User: What surface of the target does this binder cover? The target is the endolytic peptidoglycan transglycosylase RlpA from Rhodopila, possibly just one domain, and the design is an 85-residue minibinder.

Target: MQKYYAIALIATSALLASAQHGALARSASRHHYRHPEPVTPRHTAGWVGETGKASYYSNFYQGRRAANGSRFDQRLLTAAHAWLPFGTKVCVTAPSTGQSVVVTVTDRIYSARRIIDLSAAAARKLGITQRGVAEVSLTPA

Starting binder: MKRYRLDRTPARPATEDEVREVLEAIRALRGPDAPPFPPLKEPGDRIFFELPSGNILVIRPNDDSDPSKPEVMELYEVDASELEQ

Backbone model:
């Protein structure tokens, strides 16, 4: 069994696939009348991390416009993410090297295979430039 | 930064209320007009949310990694003694 820590300095390769339980999340709401709920508690659910594959931008994208309107620059510590707000600071950790880097989300990725694309400067700080793809963990900075 | 040991806590399916709370958090992060939450397709992909209870909800691909099937949402009950200051 692989062990893992959620959101961690320890996001090593120990990602756990929980078993064969069928998902219950898609149940249709039927016959359900409900008044609007009160304002939620002050401590609502919060994103605390993510694990998956990272890659980095080819030089083809240098100087092209990112989704936030800025021009992409391989020298800045930036990243593409599917849904985190632009401007979000994310700590990226590569378990294979033990290195971390903080990046700013400036762009969108629409890949099914990767959760984040990094600038060359960020990939260099992580020590992953010798690969096309690496496992990473993301945590709030 | 908080650290959790999920290998000691059995997972269970998230309740309907827990799922709704996380979906609201996702919507709040992305705004009301954001595109649909992208599917998780690689077997090792995980997204983690901390609930107000201190427990961790994990979103992962379904066992088939089939985008037509819902993602799996599981809850890990976290012992308070495992939290870091």
């Amino acid at each position: 069994m692989q062990k893992y820590y959620a959101i961690a300095l320890i996001a090593t390769s120990a990602l756990l696939a929980s078993a064969q339980h069928g998902a219950l999340a898609r149940s249709a709401s039927r016959h359900h009348y409900r008044h609007p709920e009160p304002v939620t508690p002050r401590h609502t659910a919060g994103w605390v991390g993510e694990t998956g594959k990272a890659s980095y931008y080819s030089n083809f994208y240098q100087g092209r416009r990112a989704a936030n309107g800025s021009r992409f620059d391989q020298r800045l510590l930036t990243a593409a993410h599917a849904w985190l707000p632009f401007g979000t600071k994310v700590c990226v950790t590569a378990p294979s090297t033990g290195q971390s880097v903080v990046v700013t989300v400036t762009d969108r990725i629409y890949s099914a295979r990767r959760i984040i694309d990094l600038s060359a400067a960020a990939a260099r700080k992580l020590g992953i430039t010798q690969r096309g793809v690496a496992e990473v963990s993301l945590t709030p900075a | 930064m908080k650290r959790y040991r999920l290998d000691r806590t059995p997972a269970r399916p998230a309740t309907e209320d827990e799922v709704r709370e996380v979906l609201e958090a996702i919507r709040a992060l992305r705004g009301p007009d954001a595109p649909p939450f992208p599917p998780l397709k690689e077997p090792g992909d995980r997204i983690f949310f901390e609930l107000p209870s201190g427990n961790i909800l994990v979103i992962r691909p379904n066992d088939d990694s089939d985008p037509s099937k819902p993602e799996v949402m599981e809850l890990y009950e976290v012992d308070a003694s495992e939290l870091e200051q």

Reply: It covers the edge of a target strand, G46 to T51, which pairs with the binder's first strand through backbone hydrogen bonds. Around that seam, the binder's first helix and loops meet target A45, W83, A112, R113 and the N-terminal region. All structures and outcomes here come from computed models of the complex, not from measurements.

User: What does R60M do to the binder?

Reply: Predicted binding is greatly reduced. Binder R60, in the second strand, has no consistent target contact, yet with methionine the complex cannot be modelled reliably. No lost contact explains this.

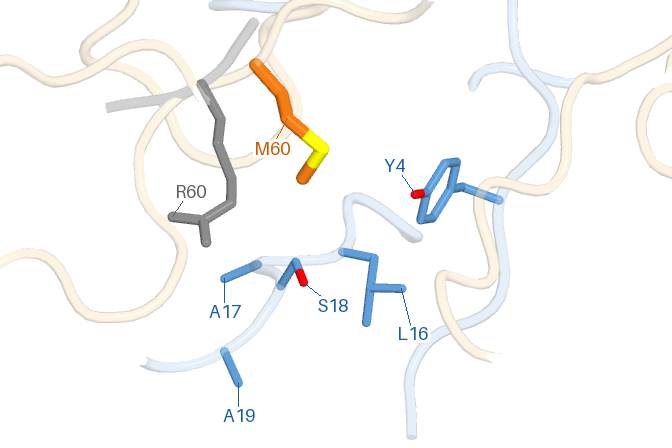
R60M is overlaid on the earlier pose, with the old side chain gray, the new one orange, and target Y4 and L16 to A19 blue. Dashes in these pictures mark polar contacts in a single prediction; the text goes by what most predictions agree on, which may be fewer bonds.

User: And I47H?

Reply: It comes out far behind the starting design in the prediction. Binder I47 sits in the pairing strand against target E50, and the histidine variant has no dependable placement. A polar ring may be a poor substitute for a branched hydrophobic side chain that favors strands.

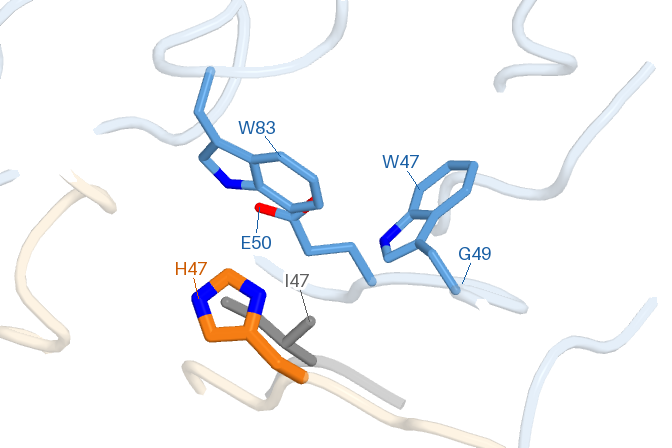
I47H is overlaid on the earlier pose beside target W47, G49, E50 and W83.

User: How does R3F fare?

Reply: Predicted binding is sharply reduced. Binder R3, in the N-terminal loop, rests against target Y5. Phenylalanine could in principle stack on that tyrosine, but no convincing complex emerges, so the loop may need a flexible or charged residue here.

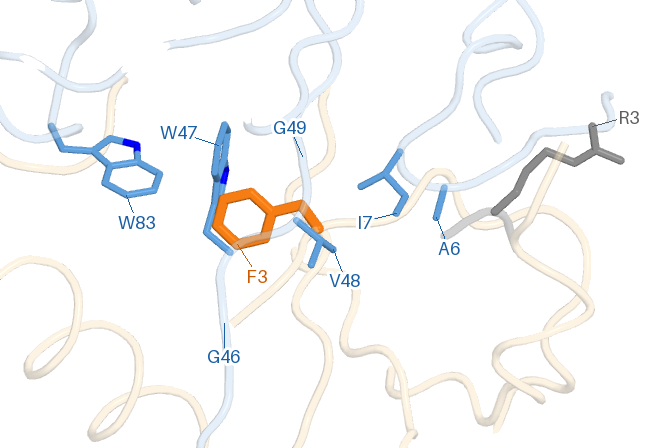
R3F is overlaid on the earlier pose with target A6, I7, G46 to G49 and W83.

User: What about E71M?

Reply: Predicted binding is improved, and this variant becomes the incumbent, the design that further substitutions build on. Neither glutamate nor methionine at this third-strand position keeps a target contact. The binder shifts and its P38 loses contact with target W83, which does not account for the gain.

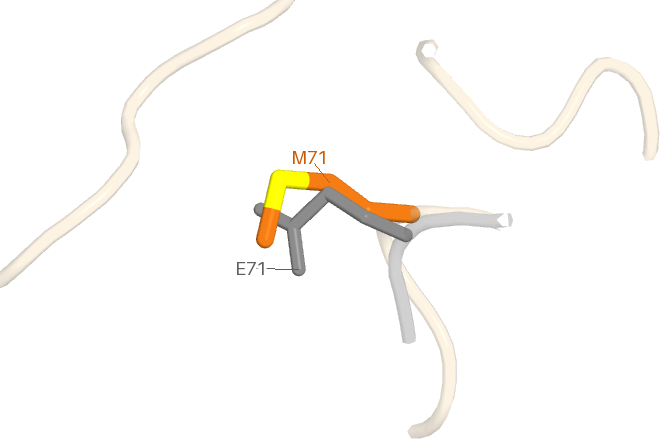
E71M is shown in the new pose, with no target residue close enough to draw.

User: What happens with M1D?

Reply: The variant falls far behind the incumbent in the prediction. Binder M1 only grazes target T139, while aspartate has no regular partner and the binder docks differently. So faint a contact seems too little to explain the loss, and the added charge may favor another arrangement.

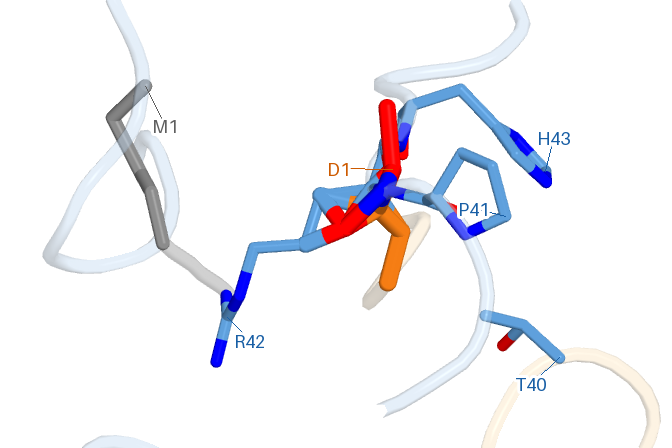
M1D is shown in the new pose with target T40, P41, R42 and H43.

User: And Q85Y, at the other end of the chain?

Reply: Predicted binding is essentially unchanged, so the substitution is not kept. The pose moves, but neither glutamine nor the larger aromatic tyrosine settles against the target from the binder's C-terminus.

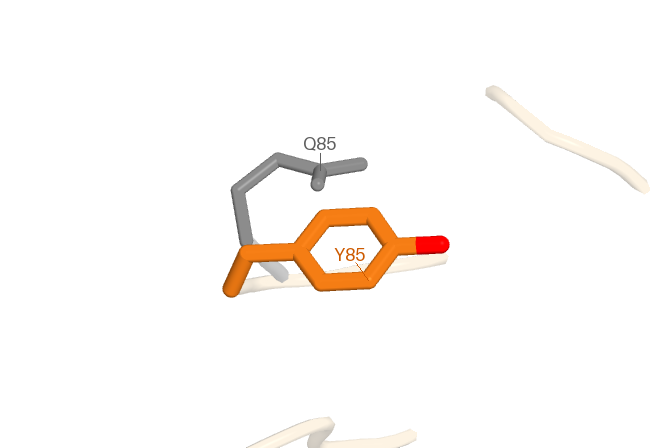
Q85Y is shown in the new pose, with no target residue in drawing range.

User: What does D7A do?

Reply: It comes out ahead in the prediction, making D7A/E71M the incumbent. Binder D7, a loop residue, brushes target Y4, whereas alanine holds no contact in the shifted pose. Removing the charge may let the loop settle more favorably, but alanine offers no direct interaction to explain the gain.

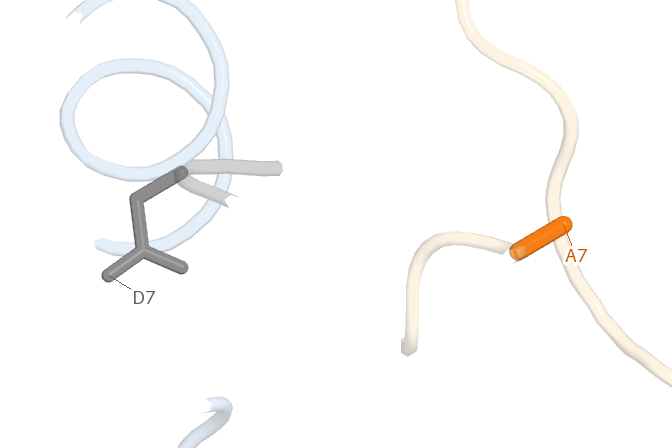
D7A appears in the new pose, with no target residue near enough to include.

User: How about F48Y?

Reply: Predicted binding stays about level, and the incumbent stands. In the binder's pairing strand, either ring lies against target I7, G49 and E50, with backbone hydrogen bonds to target V48 and G49. The pose shifts and binder F49 picks up target A45. The added hydroxyl appears tolerated without contributing anything.

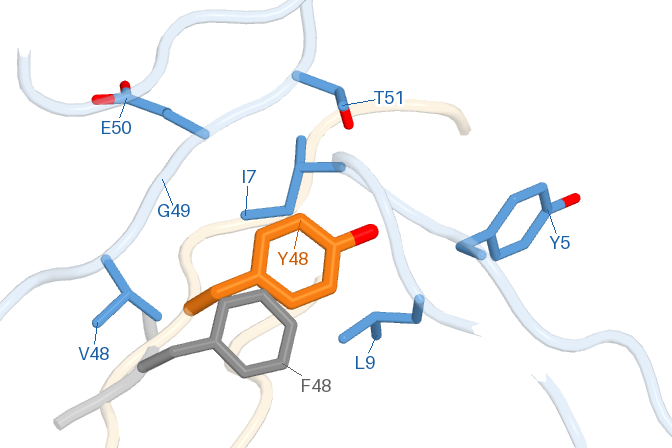
F48Y is shown with target Y5, I7, L9 and V48 to T51.

User: What is the effect of K41S?

Reply: Predicted binding is reduced. Binder K41 leans on target A112 from a loop, and serine replaces that packing with a hydrogen bond to the A112 backbone. As the pose shifts, binder E21, E42 and F49 gain contacts with target T44, K53 and A45, respectively. Lysine's long chain or its charge may be worth more than these additions.

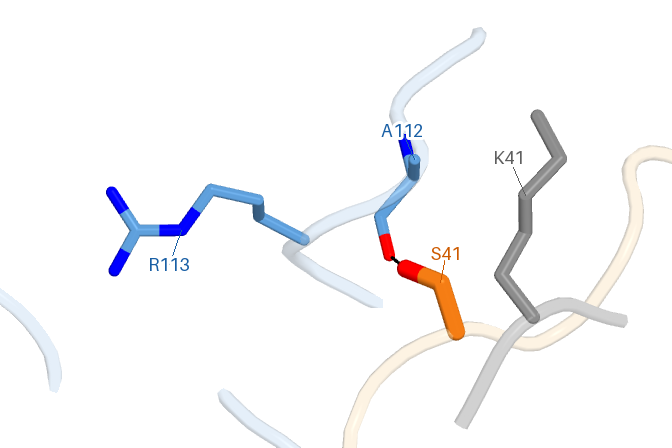
K41S is shown beside target A112 and R113.

User: And F49R?

Reply: This variant lands far behind in the prediction. Binder F49, in the pairing strand, covers target G46 and W47, and with arginine the binder cannot be placed with confidence. Glycine leaves backbone exposed and tryptophan is largely nonpolar, so the patch plausibly suits a flat ring better than a charge.

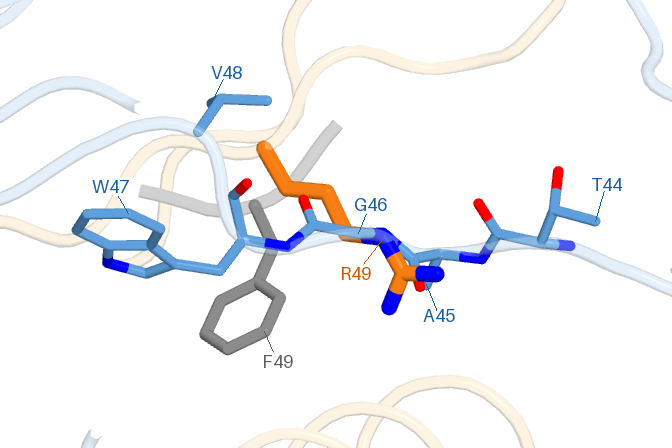
F49R is overlaid on the earlier pose with target T44 to V48.

User: What comes of E42S?

Reply: There is no real change in predicted binding, and the incumbent keeps E42. That loop glutamate lies against target R113 and forms a salt bridge with it. Serine instead hydrogen bonds to the R113 backbone, while the pose shifts and binder P38 leaves target A82. Either the new bond compensates or the salt bridge contributes little.

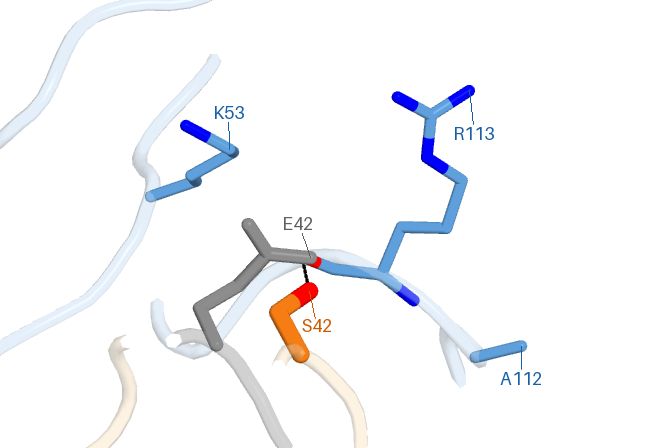
E42S is shown with target K53, A112 and R113.

User: How does Y76F compare?

Reply: It roughly ties with the incumbent in the prediction and is not carried forward. Neither ring engages the target steadily from the binder's third strand, so the hydroxyl seems dispensable. A shift brings binder E42 against target K53 and binder F49 against target A45, without evident benefit.

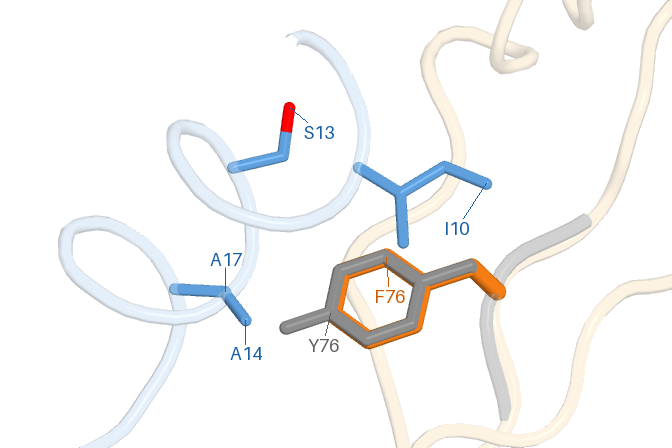
Y76F is shown in the new pose with target I10, S13, A14 and A17.

User: What about Y4K in the binder?

Reply: Predicted binding is strongly reduced. Binder Y4, in the N-terminal loop, sits against target I7, and the lysine variant yields no trustworthy pose. An aromatic face probably covers that hydrophobic side chain better than a flexible, charged one can.

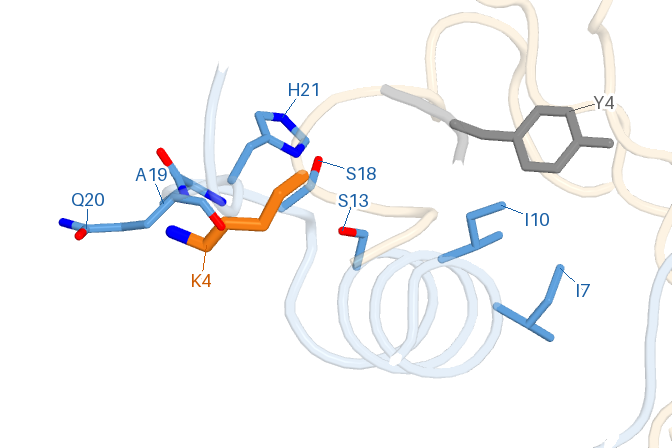
Y4K is overlaid on the earlier pose with target I7, I10, S13 and S18 to H21.

User: And D45V?

Reply: Predicted binding is about the same, so the incumbent stays. Binder D45, just before the pairing strand, skims target T51, G52, K53 and I115, while valine makes a firmer, nonpolar contact with I115. In the shifted pose, binder P38 meets target Y110, binder E42 meets target K53, and binder K41 forms a backbone hydrogen bond with target A112. A busier interface need not give a better prediction.

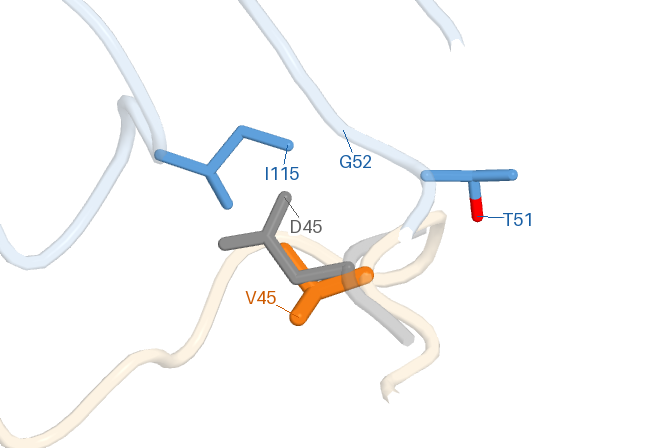
D45V is shown in the new pose beside target T51, G52 and I115.

User: What does F49A do?

Reply: It drops far behind in the prediction. Alanine removes the binder ring that covers target G46 and W47, and the complex becomes uncertain. Since both a small neutral residue and a long charged one fare badly here, the likely common cause is losing phenylalanine's broad nonpolar surface.

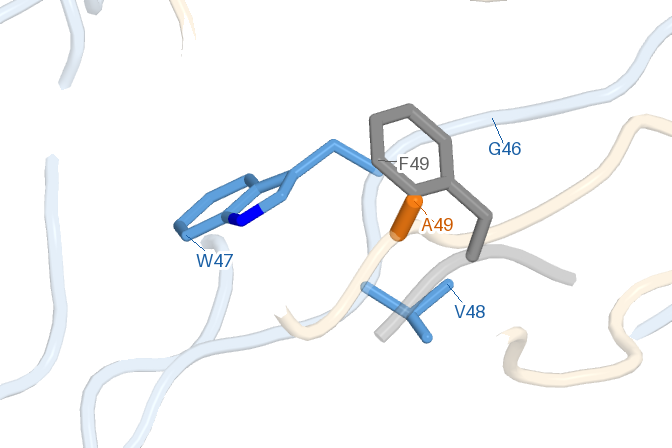
F49A is overlaid on the earlier pose beside target G46, W47 and V48.

User: How does F48M turn out?

Reply: Predicted binding is reduced. Binder M48 keeps the backbone hydrogen bonds to target V48 and G49 and still touches target G49 and E50, but it loses target I7 and the binder sits differently. Tyrosine retains that contact and holds level, which suggests that a ring reaching I7 helps orient the binder.

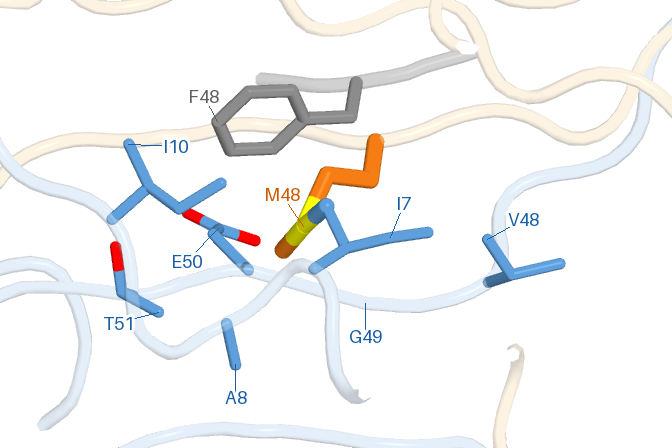
F48M is shown with target I7, A8, I10 and V48 to T51.

User: Which design is best overall?

Reply: D7A/E71M, which comes out far ahead of the start in the prediction and has a confidently modelled interface. Neither new side chain holds a target contact, so their benefit is presumably indirect.

Final binder: MKRYRLARTPARPATEDEVREVLEAIRALRGPDAPPFPPLKEPGDRIFFELPSGNILVIRPNDDSDPSKPMVMELYEVDASELEQ

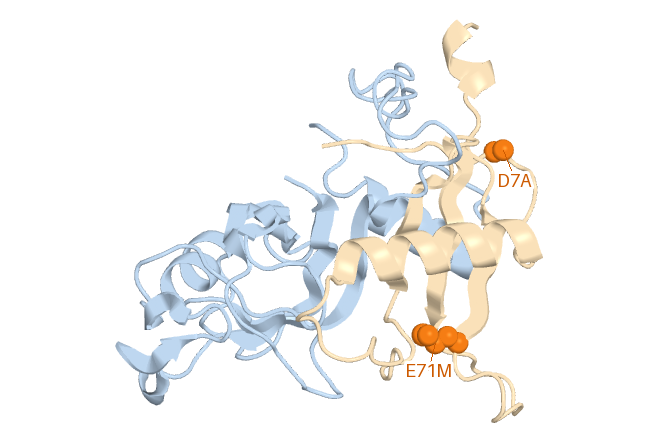
The final complex shows the target in pale blue and the binder in pale orange, with the side chains of D7A/E71M as orange spheres.

User: What does this target want from a binder?

Reply: The predictions favor a binder strand, R46 to E50, paired backbone to backbone with target G46 to T51. Along it they favor hydrophobic I47 against target E50 and W83, phenylalanine or tyrosine at binder position 48 reaching target I7, and binder F49 over target G46 and W47. On the flanks, aromatic binder Y4 also covers target I7, binder R30, F37 and P38 gather around target W83, and binder K41 does better than serine beside target A112. Binder positions 42, 45, 76 and 85 tolerate the substitutions tried, while A7 and M71 are preferred to the original acidic residues.

The predictions disfavor M1D, R3F and R60M, for reasons the contacts leave unclear. At the core of the interface, they argue against making binder I47 polar or trading the rings at binder positions 4, 48 and 49 for the small, flexible or charged side chains tried there.